The target is transcription elongation factor GreA, or a domain of it: MLEEIRTKIEQEISKLMHELNVELPVRIKIAMEHGDLRENAEFKAAKERQAFVEARLDHLTTRMTELSKIDLSDLSYDRVGFGSRVKIHDVELEEDFNFTITAGDFIDLDAGQVSLESPIGRGLLGAKEGEDVTINLPAGKRLYKVLAVSTLPQQLED

The starting design is a minibinder of 81 residues: QNFNKKYTAEEIFRAIRRGFAFMNEFEVFFLAEKKGITEESALKIMKFAYGSEENYDTPEDRKKFEEKLLEIIEEDLKKQQ

Predicted structure:
């Protein structure tokens, strides 16, 4: 599990490094060589993509470091952590969600996976069953109720 | 399979809104592209959602946020036609 996540992150880093060092410089150079107003818009878009790729690489590098520090023997018995199965209630939408906390990027939401690095994953980290959690989202703060927690240590006792 | 399968603006909007809670910002960007949003508009969404310093602290503000997001999606799909 952790080794597969690491491999996927390494593959993504490799792809982004190629985009940053090969594809984007060419795209920017071509945009700069055009003599009309559309050239300026494409140059701006390319520069914005460059900044996004640089930030993404920094994020993934930090993720590799964090993955190297995961110690499965230190996981909390009764607080949300890596591998926890969690049920929450979204107070505003009046909906329940069930998912498993994972460390991977490009998770499968339809398979009930949520990244520890997502707003929900970060906000739920360390929470106990029965707690209320407020999470900062782009559209503002959202209140969730933690209805159930099954931690990885609890699952392994089964 | 059906290579012309397209998502409606509402379907894309709901997917991205769900992504804001359950995905990191980089995953949201790729989700938008996977659902058929152009790179230009996906970057616009990221700048709007994660680069803005505006506060969306009231229910009315949250509604405005969602309306703007849907507008970006709708305009992008219209440009692709």
């Amino acid at each position: 599990m952790l080794e597969e996540i690491r491999t996927k992150i390494e593959q993504e880093i490799s792809k982004l490094m190629h985009e940053l060092n090969v594809e984007l410089p060419v795209r920017i150079k071509i945009a700069m060589e055009h003599g009309d107003l559309r050239e300026n818009a494409e140059f701006k878009a390319a520069k914005e993509r460059q900044a996004f790729v640089e930030a993404r690489l920094d994020h993934l590098t930090t993720r590799m470091t964090e993955l190297s520090k995961i110690d499965l023997s230190d996981l909390s018995y009764d607080r949300v952590g890596f591998g926890s199965r969690v049920k929450i209630h979204d107070v505003e939408l009046e909906e329940d969600f069930n998912f498993t906390i994972t460390a991977g990027d490009f998770i499968d939401l339809d398979a009930g996976q949520v990244s520890l690095e997502s707003p929900i994953g970060r906000g739920l980290l360390g929470a106990k069953e029965g707690e209320d959690v407020t999470i900062n989202l782009p559209a503002g703060k959202r209140l969730y109720k933690v209805l159930a927690v099954s931690t990885l240590p609890q699952q392994l006792e089964d | 399979q059906n290579f012309n399968k397209k998502y409606t603006a509402e379907e894309i909007f709901r997917a991205i809104r769900r992504g804001f809670a359950f995905m990191n910002e980089f995953e949201v960007f790729f989700l938008a592209e996977k659902k058929g949003i152009t790179e230009e508009s996906a970057l616009k969404i990221m700048k709007f959602a994660y680069g803005s310093e505006e506060n969306y602290d009231t229910p009315e503000d949250r509604k405005k946020f969602e309306e703007k997001l849907l507008e970006i999606i709708e305009e992008d799909l219209k440009k692709q036609q």

The site on GreA includes a hydrophobic patch around Phe97, Leu109, Val114 and Ile120, a loop carrying the acidic Asp105 and Asp110, another loop presenting Pro138 and Ala139, and a helix bearing Phe52, Arg56 and His59. Nothing here is measured: all structures and effects on binding are a model's predictions. Substitutions are always in the binder, and each mutant is built on and compared with the incumbent, the best design so far.

## Mutant 1

Phe22Asn + Phe30Val replaces two aromatic rings. Phe22, in a binder loop, lies against target Phe97, Leu109, Val114 and Ile120, while Phe30 in helix 2 only grazes target Glu12 and Arg56. The mutant ranks far worse and is dropped. It cannot be placed reliably on GreA. Offering a small polar amide to a hydrophobic patch is the likelier cause, although the substitutions are not separated.

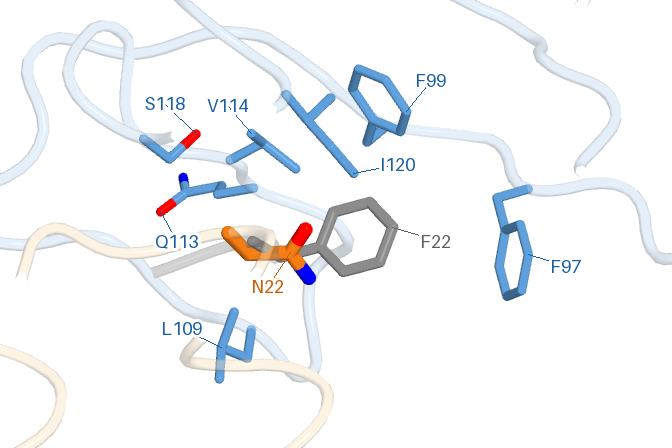
Phe22Asn is shown near target Phe97, Leu109, Val114 and Ile120, with the old side chain gray, the new one orange and target residues blue. Each close-up shows one of several predicted models, with close polar atoms joined by dashes; the text follows the consensus of the predictions, so the two can differ.

## Mutant 2

Phe22Leu alone exchanges the ring on that hydrophobic patch for a branched aliphatic group. Predicted affinity falls, so Phe22 stays. The bound arrangement is again uncertain, but the result suggests that hydrophobicity is not enough and that the ring's size or flatness matters.

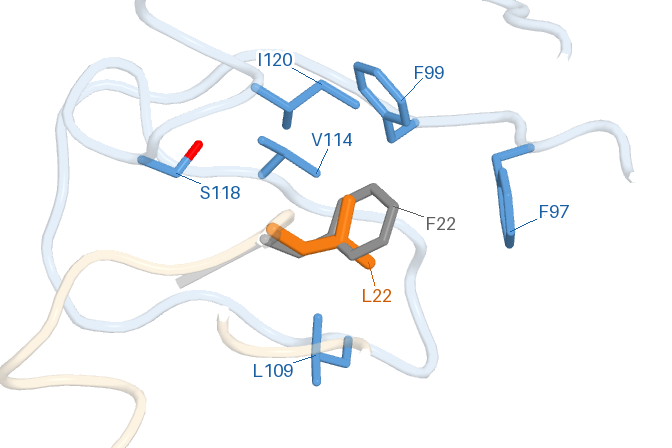
Phe22Leu is shown with target Phe97, Phe99, Leu109, Val114 and Ile120.

## Mutant 3

Phe22Tyr + Phe26Ser adds a hydroxyl to the same ring and removes a helix 2 ring that rests on target Phe52, Ala55, Arg56 and His59. The ranking is essentially unchanged, and the incumbent stands. Tyr22 meets target Phe97, Phe99, Val114 and Ile120, while Ser26 retains only Arg56. Binder Phe30 now leans on target Arg56 and binder Glu33 pairs with target Arg49, perhaps compensating for the lost surface.

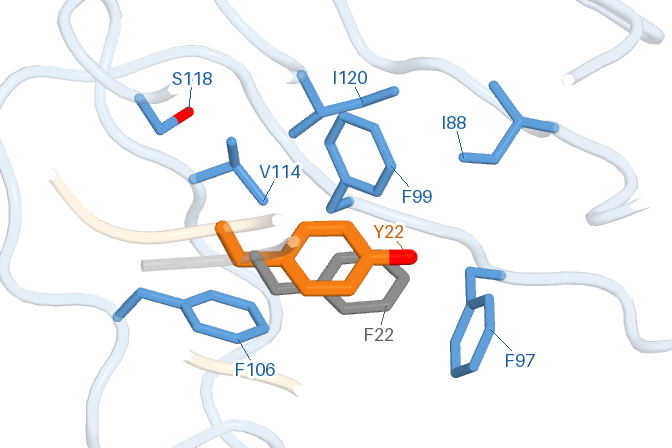
Phe22Tyr is shown with target Phe97, Phe99, Val114 and Ile120.

## Mutant 4

Arg18Met + Phe29Arg alters a helix 1 arginine that touches target Leu109 and forms a salt bridge with Asp110, and a helix 2 ring that contacts target Phe52. Predicted affinity holds about level, and neither substitution is kept. Met18 reaches target Phe97, Arg29 finds no lasting partner, and binder Phe26 loses target Arg56. The new hydrophobic contact may offset the losses.

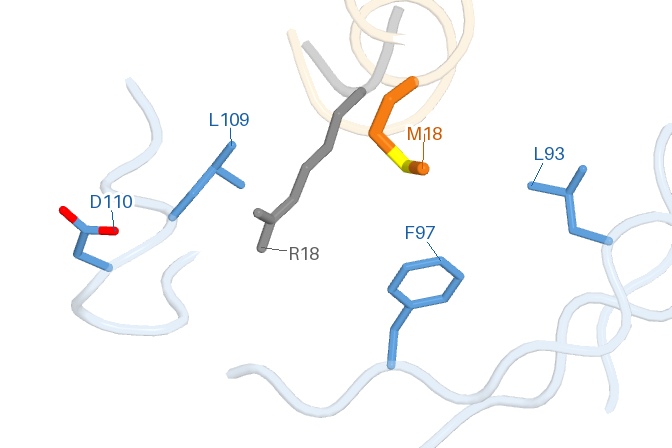
Arg18Met is shown with target Leu93, Phe97, Leu109 and Asp110.

## Mutant 5

Glu39Arg + Tyr56Asn reverses a helix 3 charge paired with target Arg49 and shrinks a loop residue lying against target Ala139. The predicted effect is neutral, leaving the starting design in place. Arg39 merely brushes target Glu48, whereas Asn56 keeps target Ala139 and hydrogen-bonds to the Pro138 backbone. Binder Phe26 again loses target Arg56. The original salt bridge seems dispensable, unless the new hydrogen bond masks its loss.

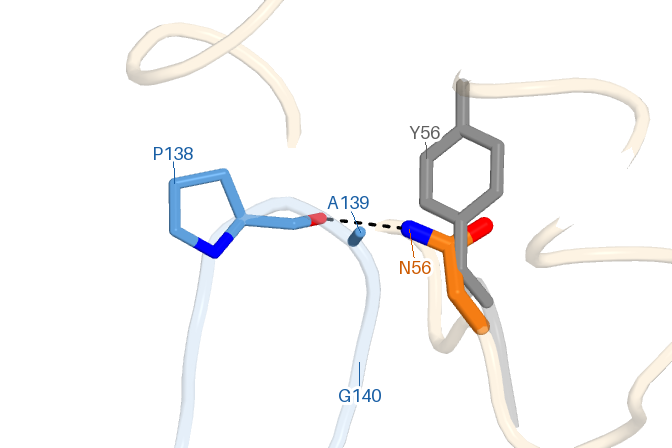
Tyr56Asn is shown with target Pro138, Ala139 and Gly140, the old binder superimposed on the new pose.

## Mutant 6

Asn24Thr + Phe29Tyr changes a loop residue hydrogen-bonded to target Asp105 and the ring beside target Phe52. This mutant is a better predicted binder and becomes the incumbent. Thr24 now contacts target Glu117. Tyr29 preserves the Phe52 contact and hydrogen-bonds to target Arg49, which also gains a salt bridge from binder Glu33. Adding a polar contact without giving up the ring plausibly helps, though either substitution could be responsible.

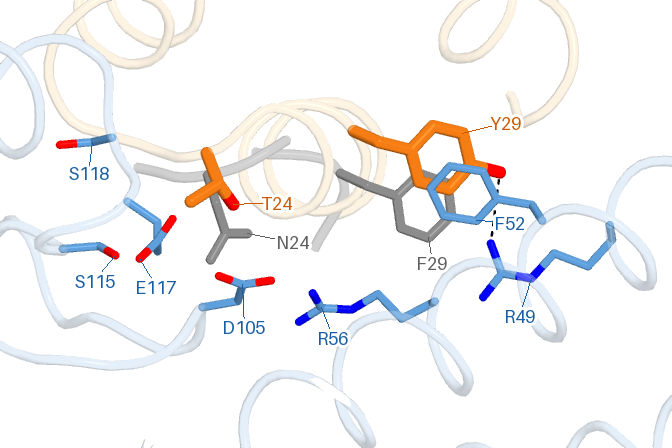
Asn24Thr + Phe29Tyr is shown with target Arg49, Phe52, Asp105 and Glu117.

## Mutant 7

Arg17Tyr + Phe30Asp replaces a helix 1 arginine with no consistent partner and a ring that, in the incumbent, rests against target Phe52 and Arg56. Predicted affinity rises, and both substitutions are carried forward. Tyr17 reaches target Ala139, and Asp30 forms a salt bridge with target Arg56. These gains apparently outweigh the proximity of Asp30 to the similarly charged target Glu12 and the loss of binder Glu33's salt bridge.

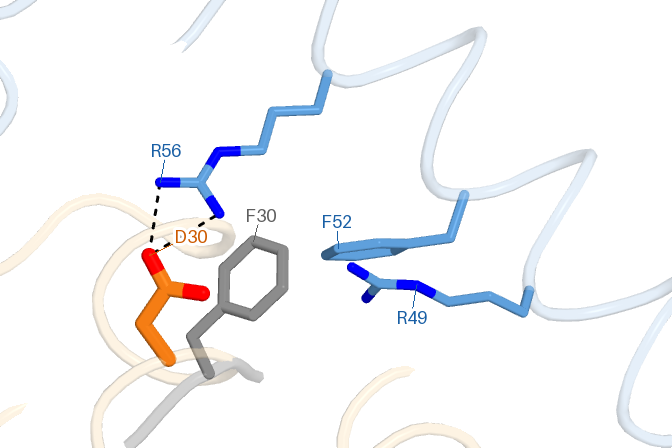
Phe30Asp is shown with target Arg49, Phe52 and Arg56.

## Mutant 8

In Ala21Met + Tyr56Ile, the helix 1 alanine being replaced touches target Leu137 and shares a backbone hydrogen bond with Ile120, while the tyrosine contacts target Ala139. The mutant is expected to be a weaker binder and is discarded. Met21 keeps the hydrogen bond and reaches target Phe97, Ile120 and Tyr144, and Ile56 touches target Ala139 and Gly140. These contacts do not explain the decline, although extra bulk may fit poorly where the backbones meet.

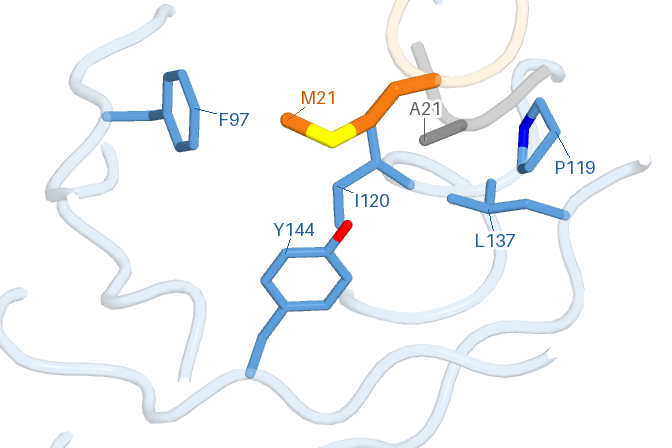
Ala21Met is shown with target Phe97, Ile120, Leu137 and Tyr144.

## Mutant 9

Met23Leu + Tyr56Phe makes conservative changes in two binder loops. Met23 skims target Leu109, Ser118 and Pro119, and Tyr56 sits against target Ala139. The mutant ranks about the same and is not adopted. Both new side chains reproduce the old contacts, suggesting that neither the methionine sulfur nor the tyrosine hydroxyl contributes much.

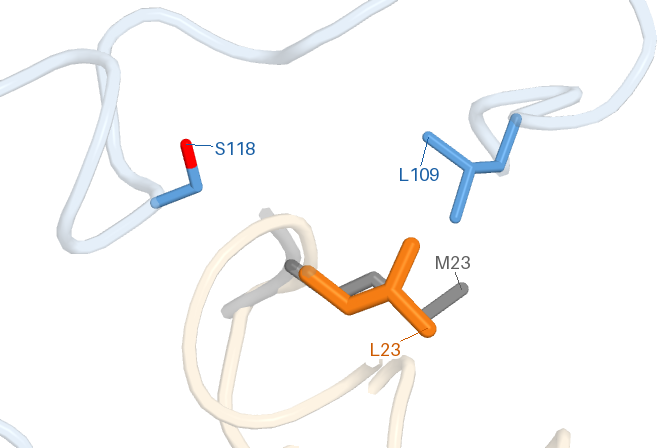
Met23Leu is shown with target Leu109 and Ser118.

## Mutant 10

Phe20Leu + Phe26Trp trims a helix 1 residue contacting target Pro138 and enlarges the ring facing target Phe52, Ala55, Arg56 and His59. The predicted effect is positive, making this the incumbent. Leu20 retains its predecessor's contact, and Trp26 keeps all but Ala55. Elsewhere, binder Arg18 pairs with target Asp110 and binder Thr24 hydrogen-bonds to target Asp105. Binder Asp30 is no longer near target Glu12, although binder Tyr29 and Glu39 lose contacts. The benefit may come from a subtle reseating of the whole interface.

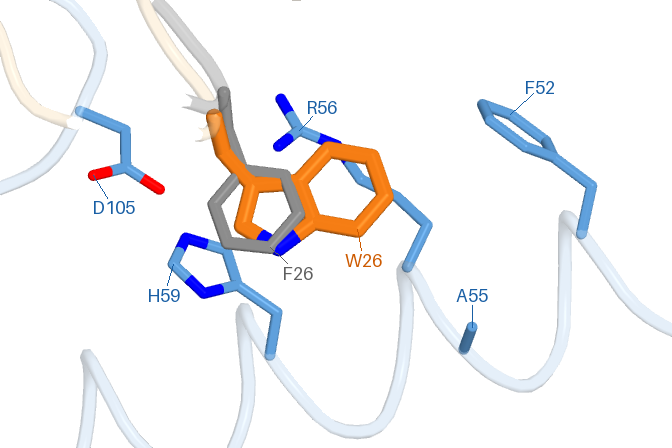
Phe26Trp is shown with target Phe52, Arg56, His59 and Asp105.

## Mutant 11

Tyr17Arg + Trp26Phe restores two starting residues, replacing the tyrosine on target Ala139 and the indole on target Phe52, Arg56 and His59. The result is a poorer predicted binder, so the incumbent remains. Arg17 makes no persistent contact, while Phe26 keeps the indole's partners and regains target Ala55. Losing the tyrosine contact, the larger ring or both probably costs more than new hydrogen bonds from binder Phe22 and Tyr29 return.

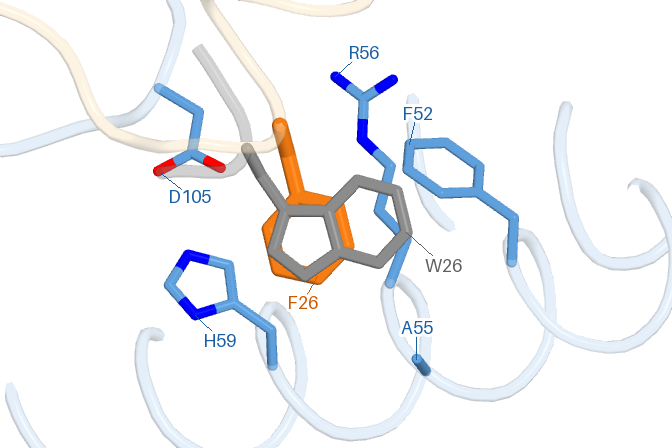
Trp26Phe is shown with target Phe52, Ala55, Arg56 and His59.

## Mutant 12

Gly19Ala + Trp26Phe adds a methyl group at a helix 1 position lacking stable target contacts and again replaces the indole on the target helix. Predicted affinity falls, and the mutant is set aside. Ala19 only grazes target Leu109, Phe26 resumes its earlier contacts, and binder Lys47 pairs with target Glu48. Two declines sharing Trp26Phe point toward a preference for tryptophan, although neither isolates it.

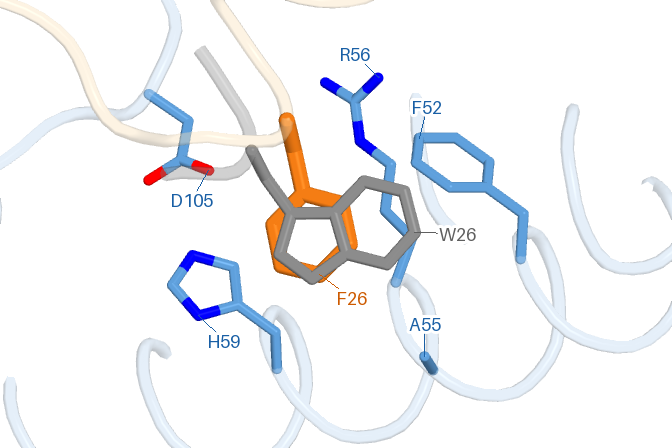
Trp26Phe is shown in this mutant beside target Phe52, Arg56, His59 and Asp105.

## Mutant 13

Ala21Phe + Glu27His changes the alanine next to target Ile120 and Leu137, together with a helix 2 glutamate. Glu27 hydrogen-bonds to the backbone of target Phe106 and Ile107 and lies against Ile107 and the acidic Asp105. The predicted effect is strongly negative, and neither substitution survives. Phe21 keeps the backbone bond and extends to target Ala139 and Arg142, while His27 bonds to the backbone of target Asp105 instead of its former partners. Crowding at position 21 or the altered hydrogen bonding could be responsible.

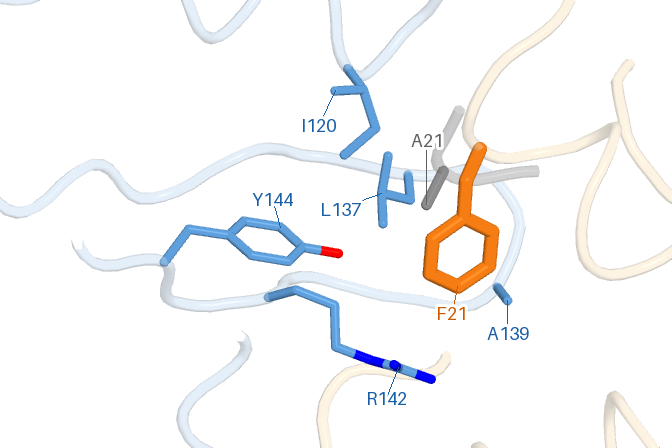
Ala21Phe is shown with target Ile120, Leu137, Ala139 and Arg142.

## Mutant 14

Glu27Gln alone turns the carboxylate that binds the target backbone beside Asp105 into an amide of similar size. Predicted affinity rises sharply, and the mutant becomes the incumbent. Gln27 still touches target Asp105 and bonds to the Ile107 backbone, so relief of charge repulsion with the geometry largely preserved is the likely explanation. Binder Trp26 also trades target Phe52 for Glu12, Leu60 and Asp105, while binder Phe22 loses target Val114.

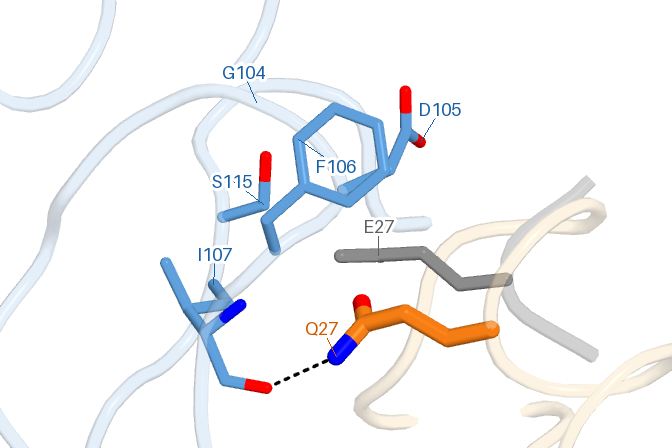
Glu27Gln is shown with target Asp105, Phe106 and Ile107.

## Mutant 15

Trp26Phe + Gln27Glu reverts two neighbors. The indole now contacts target Glu12, Arg56, His59, Leu60, Asp105 and Phe106, and the amide engages target Asp105 and Ile107. The mutant is a much poorer predicted binder and is not kept. Phe26 returns to target Phe52, Ala55, Arg56 and His59, and Glu27 again brings negative charge to target Asp105. Renewed repulsion and the smaller ring probably outweigh a recovered hydrogen bond to the target Phe106 backbone.

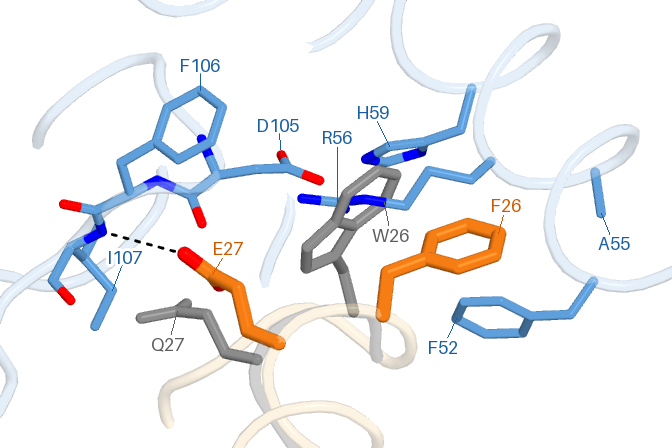
Trp26Phe + Gln27Glu is shown with target Phe52, Arg56, His59, Asp105 and Ile107.

## Mutant 16

Phe22Met + Gln27Asn replaces the ring on target Phe97, Phe99, Leu109 and Ile120 and shortens the amide at target Asp105 and Ile107. It ranks worse, and the incumbent is retained. Met22 contacts target Leu109, Val114 and Ile120 but neither phenylalanine. Both new residues gain hydrogen bonds, yet binder Leu20 loses target Pro138 and binder Trp26 loses target Glu12 and Leu60. The added bonds seem not to repay the lost packing.

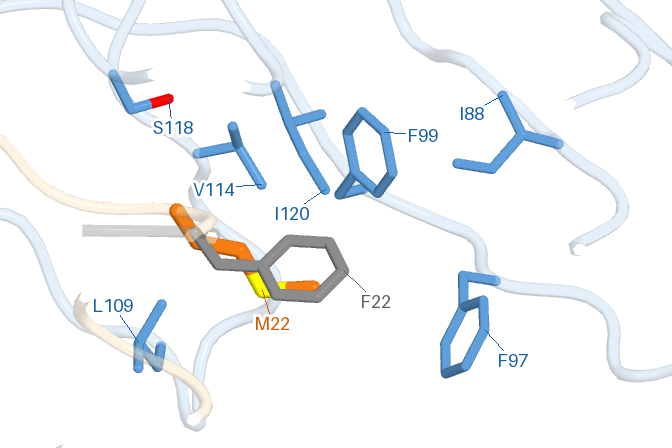
Phe22Met is shown with target Phe97, Phe99, Leu109, Val114 and Ile120.

## The final design

The best design overall is mutant 14: QNFNKKYTAEEIFRAIYRGLAFMTEWQVYDLAEKKGITEESALKIMKFAYGSEENYDTPEDRKKFEEKLLEIIEEDLKKQQ

It carries Arg17Tyr + Phe20Leu + Asn24Thr + Phe26Trp + Glu27Gln + Phe29Tyr + Phe30Asp, ranks far better than the start, and has a confidently predicted interface.

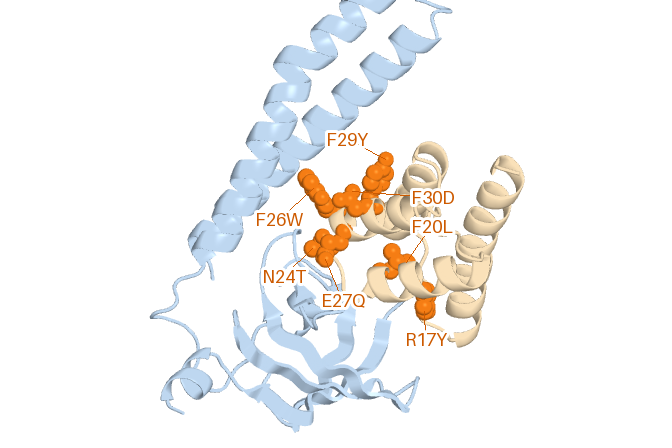
The final complex is shown with the target pale blue, the binder pale orange and side chains that differ from the start as orange spheres.

## What the predictions favor

The predictions favor an aromatic ring at binder position 22, facing the target's hydrophobic patch. Phenylalanine serves and tyrosine appears tolerated, whereas mutants carrying leucine, methionine or asparagine rank worse. At position 27 they favor glutamine, which reaches the target backbone without placing a negative charge beside Asp105. This is the only gain traced to a single substitution, and histidine and asparagine, each tried with another change, do not reproduce it.

Evidence from paired substitutions supports tryptophan at binder position 26, spanning the target helix and the Asp105 loop, and a small alanine at 21, where the backbones meet. It is also consistent with aspartate at 30 opposite target Arg56, threonine at 24 near target Asp105, and tyrosines at 17 and 29 against target Ala139 and Phe52, respectively. Binder positions 23 and 56 appear to accept conservative changes. The main things to avoid are losing the ring at 22, adding bulk at 21 and placing an acid at 27.